Mutations in an antibody Fv against a Bacillales Tudor domain-containing protein

The site on this Tudor domain-containing protein from Bacillales mixes aromatic and aliphatic side chains with charged groups and exposed backbone, spread over strands and loops. A binder must cover the hydrophobic surface while finding partners for the polar groups it buries. All structures here are modelled, and every change in binding is a computed judgement of the predicted interface, not a measurement.

Target sequence: MRTVFLHLHDSGQANWNNVYFDFERIPVVGEYVGIKSDGDWYKVEMVVHTPFSKGMCAEVYAVKVDSQKEVKKKLDTAKSGVSFQ

Starting antibody Fv: VH: DVQLQESGPSLVKPSQTLSLTCSVTGDSVTNDHWSWIRKFPGNRLEYMGYVSYQGNAKYNPSLKSRISITRDTSKNQYYLDLNSVTTEDTATYYCANLLEGYWGQGTLVTVSA VL: DIVLTQSPATLSVTPGNSVSLSCRASQSVYKNLHWYQQKSHESPRLLIKYASERHSGIPSRFRGRGRGTRFRLSINSVETEDFGMYFCQQNYNELATFGGGTKLEIK

In silico complex, binder last:
Amino acid sequence: MRTVFLHLHDSGQANWNNVYFDFERIPVVGEYVGIKSDGDWYKVEMVVHTPFSKGMCAEVYAVKVDSQKEVKKKLDTAKSGVSFQ
Amino acid sequence: DVQLQESGPSLVKPSQTLSLTCSVTGDSVTNDHWSWIRKFPGNRLEYMGYVSYQGNAKYNPSLKSRISITRDTSKNQYYLDLNSVTTEDTATYYCANLLEGYWGQGTLVTVSA
Amino acid sequence: DIVLTQSPATLSVTPGNSVSLSCRASQSVYKNLHWYQQKSHESPRLLIKYASERHSGIPSRFRGRGRGTRFRLSINSVETEDFGMYFCQQNYNELATFGGGTKLEIK
């Protein structure tokens, strides 16, 4: 497991919730993280690798998103054959 | 391998600033987050805050107006300053790296007229 | 604030018997719950990290379990050197918190 210092916030706000969380691998920009099975999703905005730290391996910054809207956007893009983002 | 050692005065008068030093050996203060914790009489532990590997600090909100945690990378030390102390600040003060579980030996600071 | 509630406050045991200590968190801390031992005039000693991982050099009679909001520390066949204070600590949030402690004393 890889310990990440996870920085979560609402869109357009500086209301950071800073928590340590374990992942099988470090999340990458554009992925979604959810820390509760029935909770909010957060879209990764920035990753800072911290190879000098023994207690954590990265810092990850992510913004709260509406999971249902995000899923629908991805499915609609894939069906249309337009470039995927 | 990693050792932390607190130093500073054992007696501070009310209204003064409590200033402590943590000396770190076996690791660099630029490599991780470094914390201050205190233990009150009666065995209650209170987390005071940390200084990040970038030199930025975060504080327990209950102390935010009185506390400062800073560092000196050339000496490999970090510091606690607690302003306007009262007898309620009498405690054993520890420096620590909580992600790795390293603690200093602790130093008792008594606030008394 | 994430409040950690330890029970019991005091636990009396005859050496050779086994005990179990509880720590309850006011919200989920996932597996980011650690156990410390602190004897008189000593620094806290890390016993168990991440709920169940024994720290280096910790005897196998110490075992941790739990996840989320409910955690236990077990000590099988308590030895005379085990008496002292035990604290749980969470570092899920960047600002850690500690439990009130359980005193383990000789019966």

Residues are numbered sequentially along each chain, not by an antibody scheme. Each mutant is made from and compared with the reference, the best design so far.

In the starting model, light-chain Y30, N32, Y92 and E94 lie along target N18 to F21, with Y30 also reaching target I35. Heavy-chain N31, D32, H33, Y53, L99 and E100 gather around the target loop from T50 to M56 and the strands beside it.

1. Heavy-chain Q to R at position 54 leaves predicted binding about the same. The glutamine, in CDR-H2, only grazes target E59. Arginine could pair with that carboxylate but makes no steady target contact, and the starting design remains the reference.

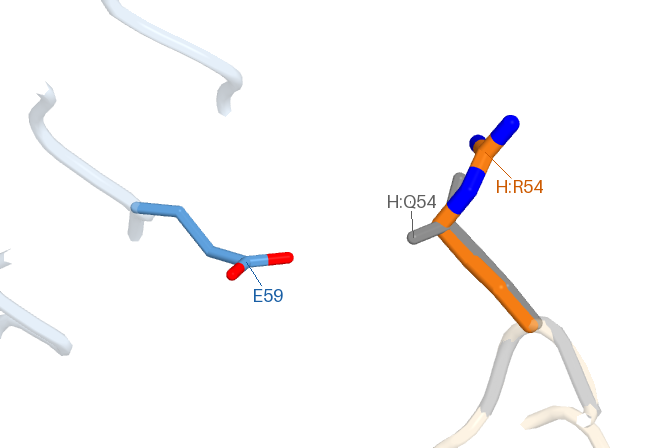
Heavy-chain Q to R at position 54 near target E59, with the old side chain in gray, the new one in orange and target residues in blue. These views use one predicted model apiece and draw its polar contacts as dashes; only those that persist from model to model count as bonds in the text.

2. This mutant combines heavy-chain N to D at position 31 and L to I at 99 with light-chain Y to W at 30 and Y to I at 50. It is predicted to bind much more weakly. In the reference, heavy-chain N31 rests against target F52 and L99 against target Y20 and G55. Light-chain Y30 meets target F21 and I35, while Y50 skims target T3 and D22. The mutant cannot be placed reliably, so no single mutation can be blamed, and none is kept.

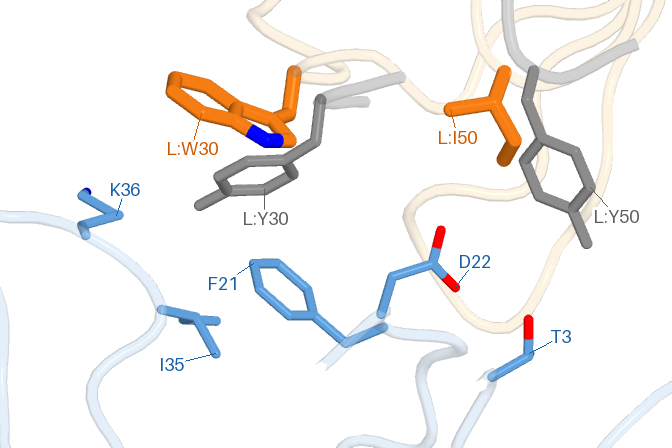
Light-chain Y to W at position 30 and Y to I at 50, overlaid on the reference pose, with target T3, F21, D22, I35 and K36.

3. With light-chain Y to L at position 30, predicted binding is much weaker. This CDR-L1 tyrosine lies against target F21 and I35 and hydrogen bonds to the I35 backbone. Leucine retains only the F21 contact, probably because it is too short to span both residues and has no polar tip. The tyrosine stays.

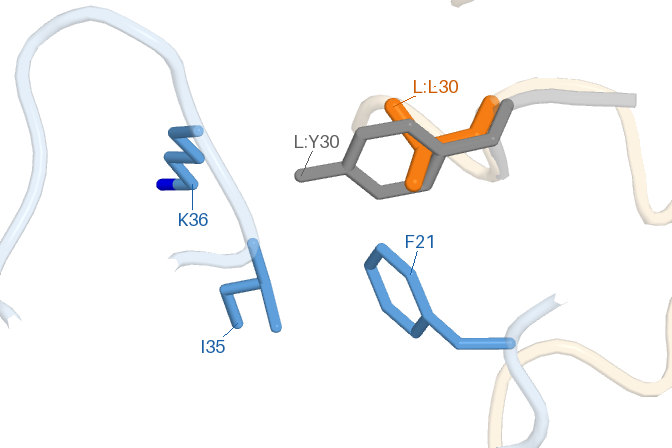
Light-chain Y to L at position 30, with target F21, I35 and K36.

4. Light-chain Y to S at position 92 is predicted to weaken binding greatly. The CDR-L3 tyrosine covers target V19 and F21, and its backbone hydrogen bonds to that of target Y20. Serine merely brushes target N18 and V19, and light-chain Y30 loses its bond to target I35. The backbone pairing with Y20 also goes, suggesting that the side chain helps hold the loop in place. New contacts elsewhere, including light-chain Y30 with target K36, do not rescue the mutant.

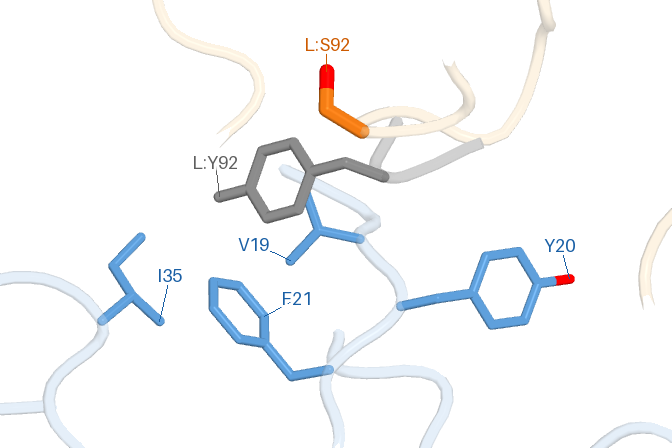
Light-chain Y to S at position 92, with target V19, Y20, F21 and I35.

5. The mutant with light-chain Y to K at position 92 is expected to be a much weaker binder. Lysine makes only glancing contact with target N18 to Y20, and the bonds to the target Y20 and I35 backbones are again lost. A flexible, charged chain appears to be a poor cover for target V19 and F21, despite its length. The reference is unchanged.

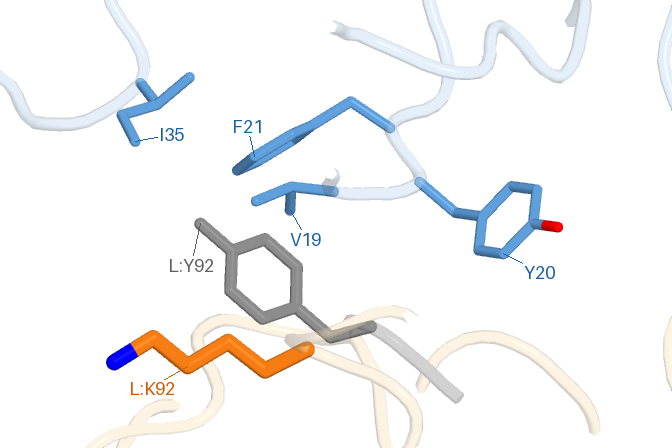
Light-chain Y to K at position 92, with target V19, Y20, F21 and I35.

6. For light-chain Y to N at position 92, predicted binding is also much weaker. Asparagine holds on to target V19 but loses F21 and the pairing with the Y20 backbone. Light-chain Y30 picks up target V19 and gives up its bond to I35. A small polar amide seems unable to replace the ring's hydrophobic surface, and it is not retained.

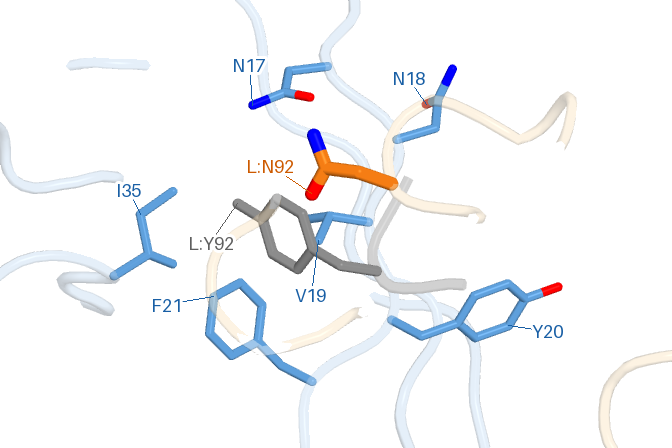
Light-chain Y to N at position 92, with target N17 to F21 and I35.

7. Heavy-chain Y to S at position 53 is predicted to weaken binding sharply. This CDR-H2 tyrosine nestles among target T50, F52, M56 and E59 and hydrogen bonds to E59. The mutant has no dependable pose, so its contacts are unknown. Serine has a hydroxyl but plausibly lacks the bulk and reach to serve this patch, and Y53 stays.

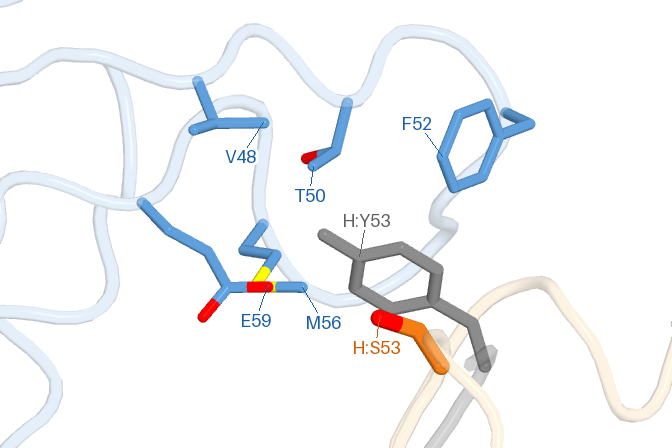
Heavy-chain Y to S at position 53, with target V48, T50, F52, M56 and E59.

8. Heavy-chain T to S at position 30 and K to E at 58 are combined with light-chain Y to L at 92 and E to D at 94. The result is expected to be a far weaker binder. The original heavy-chain residues are peripheral, near target F52 and N18 respectively. Light-chain E94, beside Y92, contacts target F5 and hydrogen bonds to N18, including backbone to backbone. Changing both may unsettle CDR-L3, but the pose is too uncertain to show this, and the set is dropped.

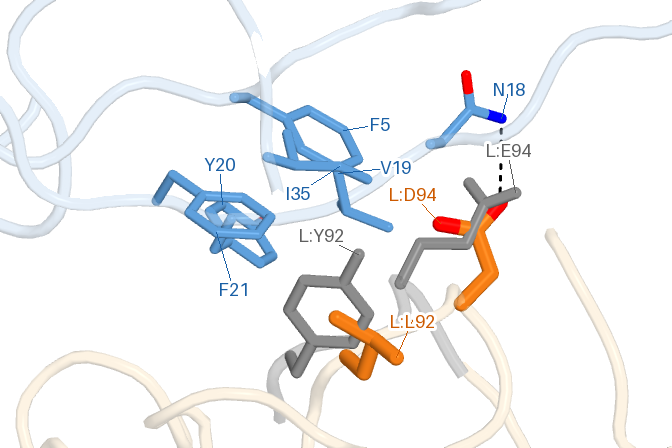
Light-chain Y to L at position 92 and E to D at 94, with target F5, N18 to F21 and I35.

9. Light-chain Y to R at position 50 is predicted to strengthen binding. The CDR-L2 tyrosine hardly reaches target T3 and D22, whereas arginine hydrogen bonds to T3 and forms a salt bridge with D22. Its long, positively charged side chain seems well matched to a neighboring hydroxyl and carboxylate. This mutant becomes the reference.

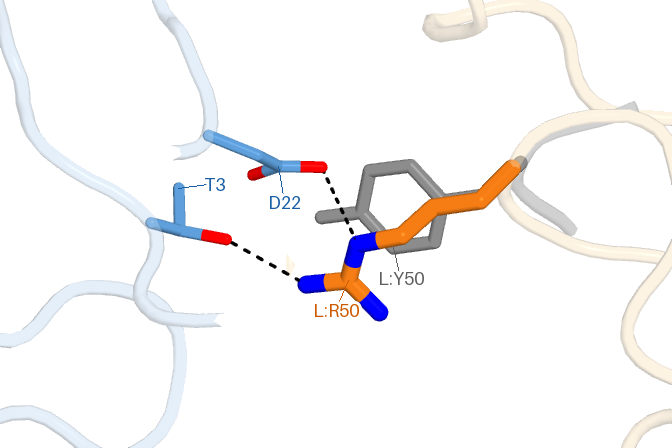
Light-chain Y to R at position 50, with target T3 and D22.

10. With heavy-chain D to N at position 27 and light-chain Y to G at 92, N to D at 93 and E to I at 94, predicted binding is much weaker. Heavy-chain D27 only skirts target K54, and light-chain N93 skirts target N17 to V19. Light-chain Y92 and E94, however, pair with the target strand, and losing both side chains is a likely cause. No trustworthy pose is available to test this, and the reference stands.

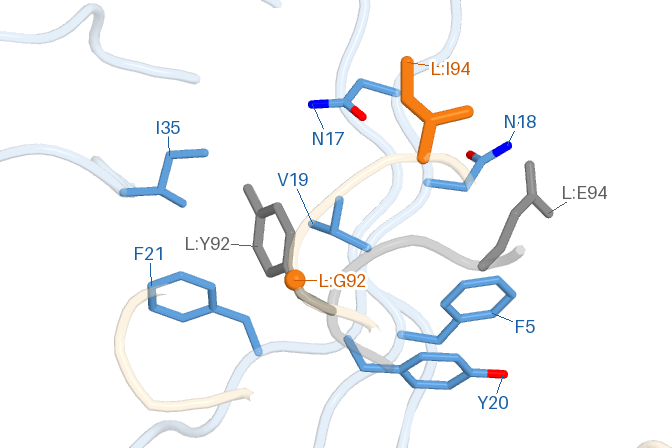
Light-chain Y to G at position 92 and E to I at 94, overlaid on the reference pose, with target F5, N17 to F21 and I35.

11. Light-chain Y to L at position 92, now alone, gives a mutant predicted to bind more weakly, though the loss is less severe than with serine, lysine or asparagine. Leucine preserves the contacts with target V19 and F21 and the backbone bond to Y20, which suggests that hydrophobic bulk supports this arrangement. The contacts do not explain the remaining advantage of tyrosine, which is kept.

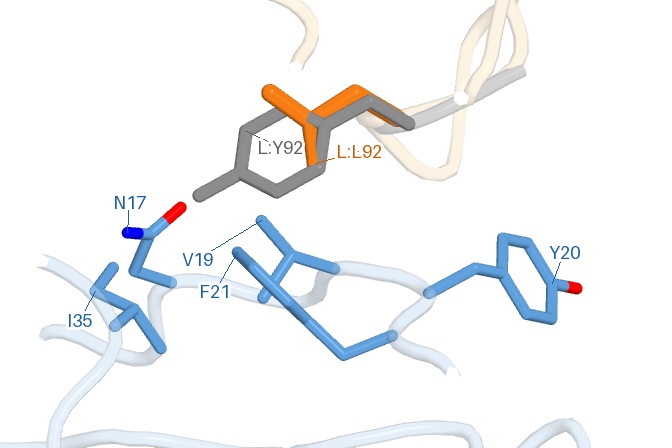
Light-chain Y to L at position 92, with target N17, V19, Y20, F21 and I35.

12. After heavy-chain D to E at position 32, predicted binding is stronger. The CDR-H1 aspartate hydrogen bonds to target S53. Glutamate keeps that bond, fits more closely against S53 and adds a bond to the target K54 backbone, probably because the extra methylene extends its reach. Elsewhere, light-chain Y30 gains target K36 and heavy-chain H33 loses target F5. E32 joins light-chain R50 in the reference.

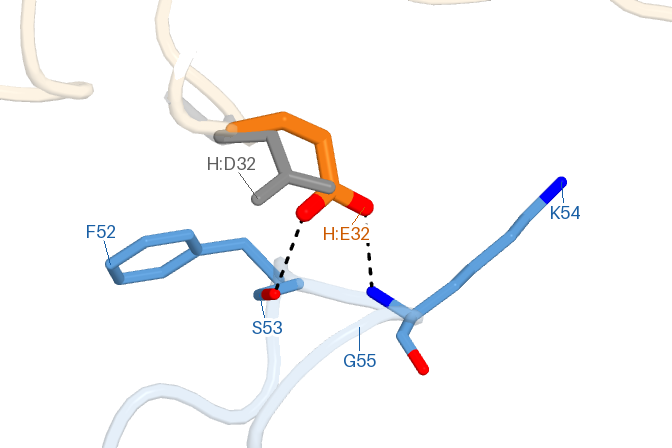
Heavy-chain D to E at position 32, with target F52, S53, K54 and G55.

13. This mutant carries heavy-chain Y to R at position 53 and light-chain N to W at 32, N to L at 93 and E to D at 94. It is predicted to bind far more weakly. Heavy-chain R53 keeps target F52 and forms a salt bridge with E59, but loses T50 and M56. Light-chain W32 trades a bond to the target Y20 backbone for contact with F21 and D22, and L93 reaches target I35. Light-chain D94 loses target F5 and N18, while Y30 comes away from target F21 and I35. The new contacts apparently cannot offset this disruption, and the set is discarded.

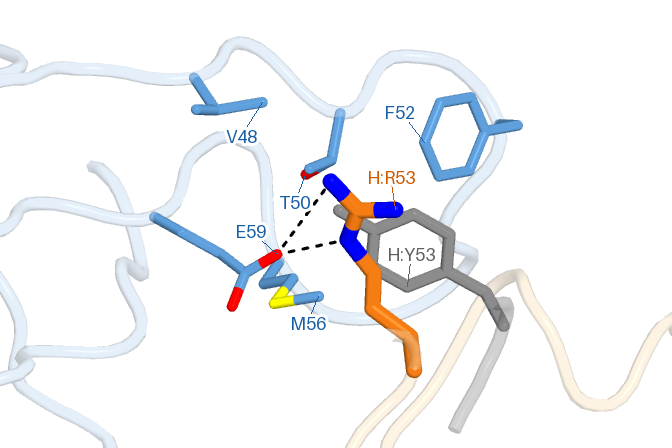
Heavy-chain Y to R at position 53, with target V48, T50, F52, M56 and E59.

14. Heavy-chain H to N at position 33, Q to R at 54 and E to R at 100 are combined with light-chain N to G at 91. The mutant is predicted to bind more tightly. Heavy-chain N33 hydrogen bonds to target Y20, where histidine had leaned on M56, and light-chain G91 largely withdraws from Y20. Heavy-chain R54 stays marginal to target E59. Heavy-chain R100, in CDR-H3, still lies against target K54 and G55, but loses the glutamate's bond to the G55 backbone and brings a like charge near K54. Heavy-chain E32 gains a bond to that backbone, while light-chain Y30 loses its I35 bond and K36 contact. The contacts single out no cause for the gain, and all four mutations enter the reference.

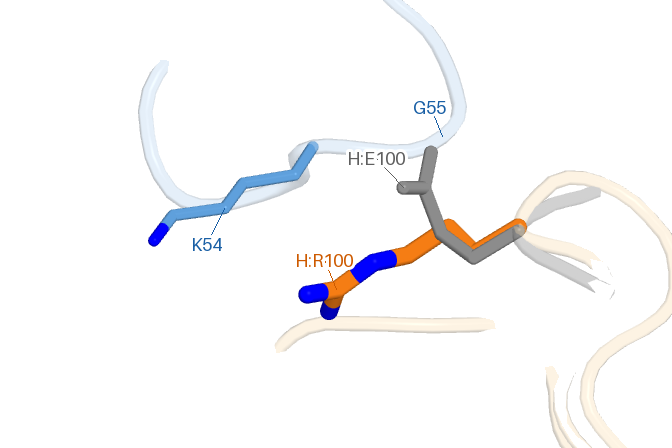
Heavy-chain E to R at position 100, with target K54 and G55.

15. Heavy-chain E to L at position 32, N to V at 33 and K to N at 58, together with light-chain Y to R at 92, are predicted to weaken binding greatly. The first two replace hydrogen-bonding side chains that serve target S53 to G55 and Y20. The third lies at the rim near target N18, and the last exchanges the ring over target V19 and F21 for a charged chain. With the pose unresolved, their effects cannot be separated, and none is adopted.

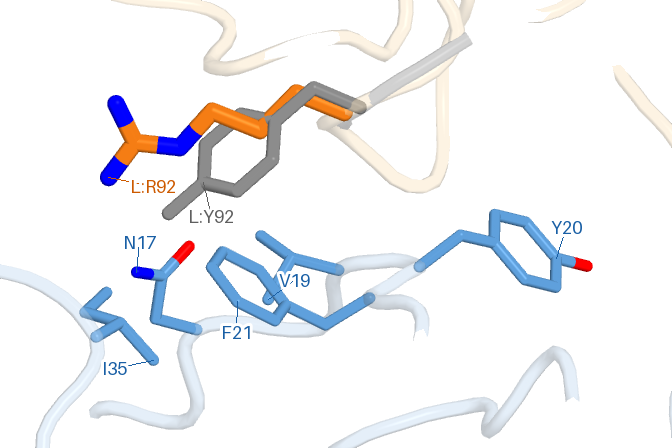
Light-chain Y to R at position 92, overlaid on the reference pose, with target N17, V19, Y20, F21 and I35.

16. Heavy-chain R to T at position 100 makes little difference to predicted binding. Threonine removes the like charge near target K54 and still touches that residue, but loses G55. Heavy-chain E32 also loses its bond to target G55, while light-chain Y30 regains its bond to target I35. These changes may cancel, or the position may simply be tolerant. The reference keeps R100.

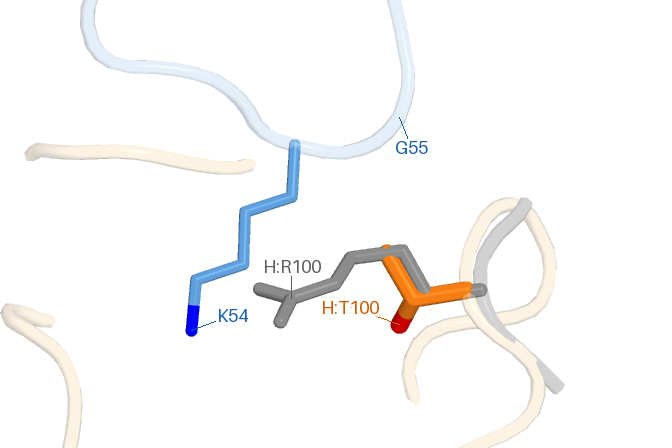
Heavy-chain R to T at position 100, with target K54 and G55.

17. The mutant with heavy-chain Y to A at position 53 and L to T at 99, plus light-chain R to E at 50 and E to L at 94, is expected to be a much weaker binder. The heavy-chain mutations shrink side chains that cover target F52, M56 and Y20. The light-chain mutations put an acid where arginine paired with target D22 and remove the glutamate beside target N18. Any could contribute, but the model finds no reliable pose, and the reference is retained.

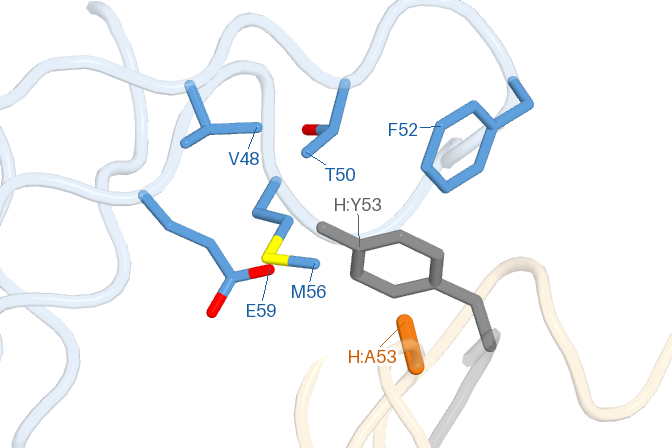
Heavy-chain Y to A at position 53, with target V48, T50, F52, M56 and E59.

The best design overall is mutant 14, which has a confidently modelled interface and is predicted to bind much more tightly than the start. It carries heavy-chain E32, N33, R54 and R100 and light-chain R50 and G91.

Final antibody Fv: VH: DVQLQESGPSLVKPSQTLSLTCSVTGDSVTNENWSWIRKFPGNRLEYMGYVSYRGNAKYNPSLKSRISITRDTSKNQYYLDLNSVTTEDTATYYCANLLRGYWGQGTLVTVSA VL: DIVLTQSPATLSVTPGNSVSLSCRASQSVYKNLHWYQQKSHESPRLLIKRASERHSGIPSRFRGRGRGTRFRLSINSVETEDFGMYFCQQGYNELATFGGGTKLEIK

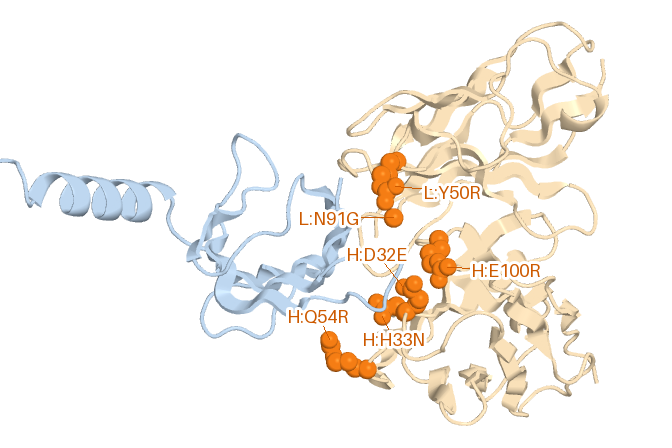
The final complex, with the target in pale blue, the binder in pale orange and side chains that differ from the start as orange spheres.

For this target, the predictions favor three tyrosines on the hydrophobic patches: heavy-chain Y53 among target T50, F52, M56 and E59, light-chain Y92 over target V19 and F21, and light-chain Y30 across target F21 and I35. The hydrogen bond from Y30 appears dispensable, since the best design lacks it. Around these rings, the predictions favor long charged side chains that reach polar partners: light-chain R50 for target T3 and D22, and heavy-chain E32 for target S53 and the adjoining backbone.

Light-chain N32 and E94 and heavy-chain N31 and L99 persist at the interface, and heavy-chain N33 adds a bond to target Y20, but none is tested alone. Heavy-chain positions 54 and 100 tolerate the alternatives tried. The changes to avoid, by these predictions, are small, polar or charged replacements for light-chain Y92, leucine at light-chain 30 or 92, serine at heavy-chain 53, and combinations that disturb the pairing of CDR-L3 with the backbone of target N18 and Y20.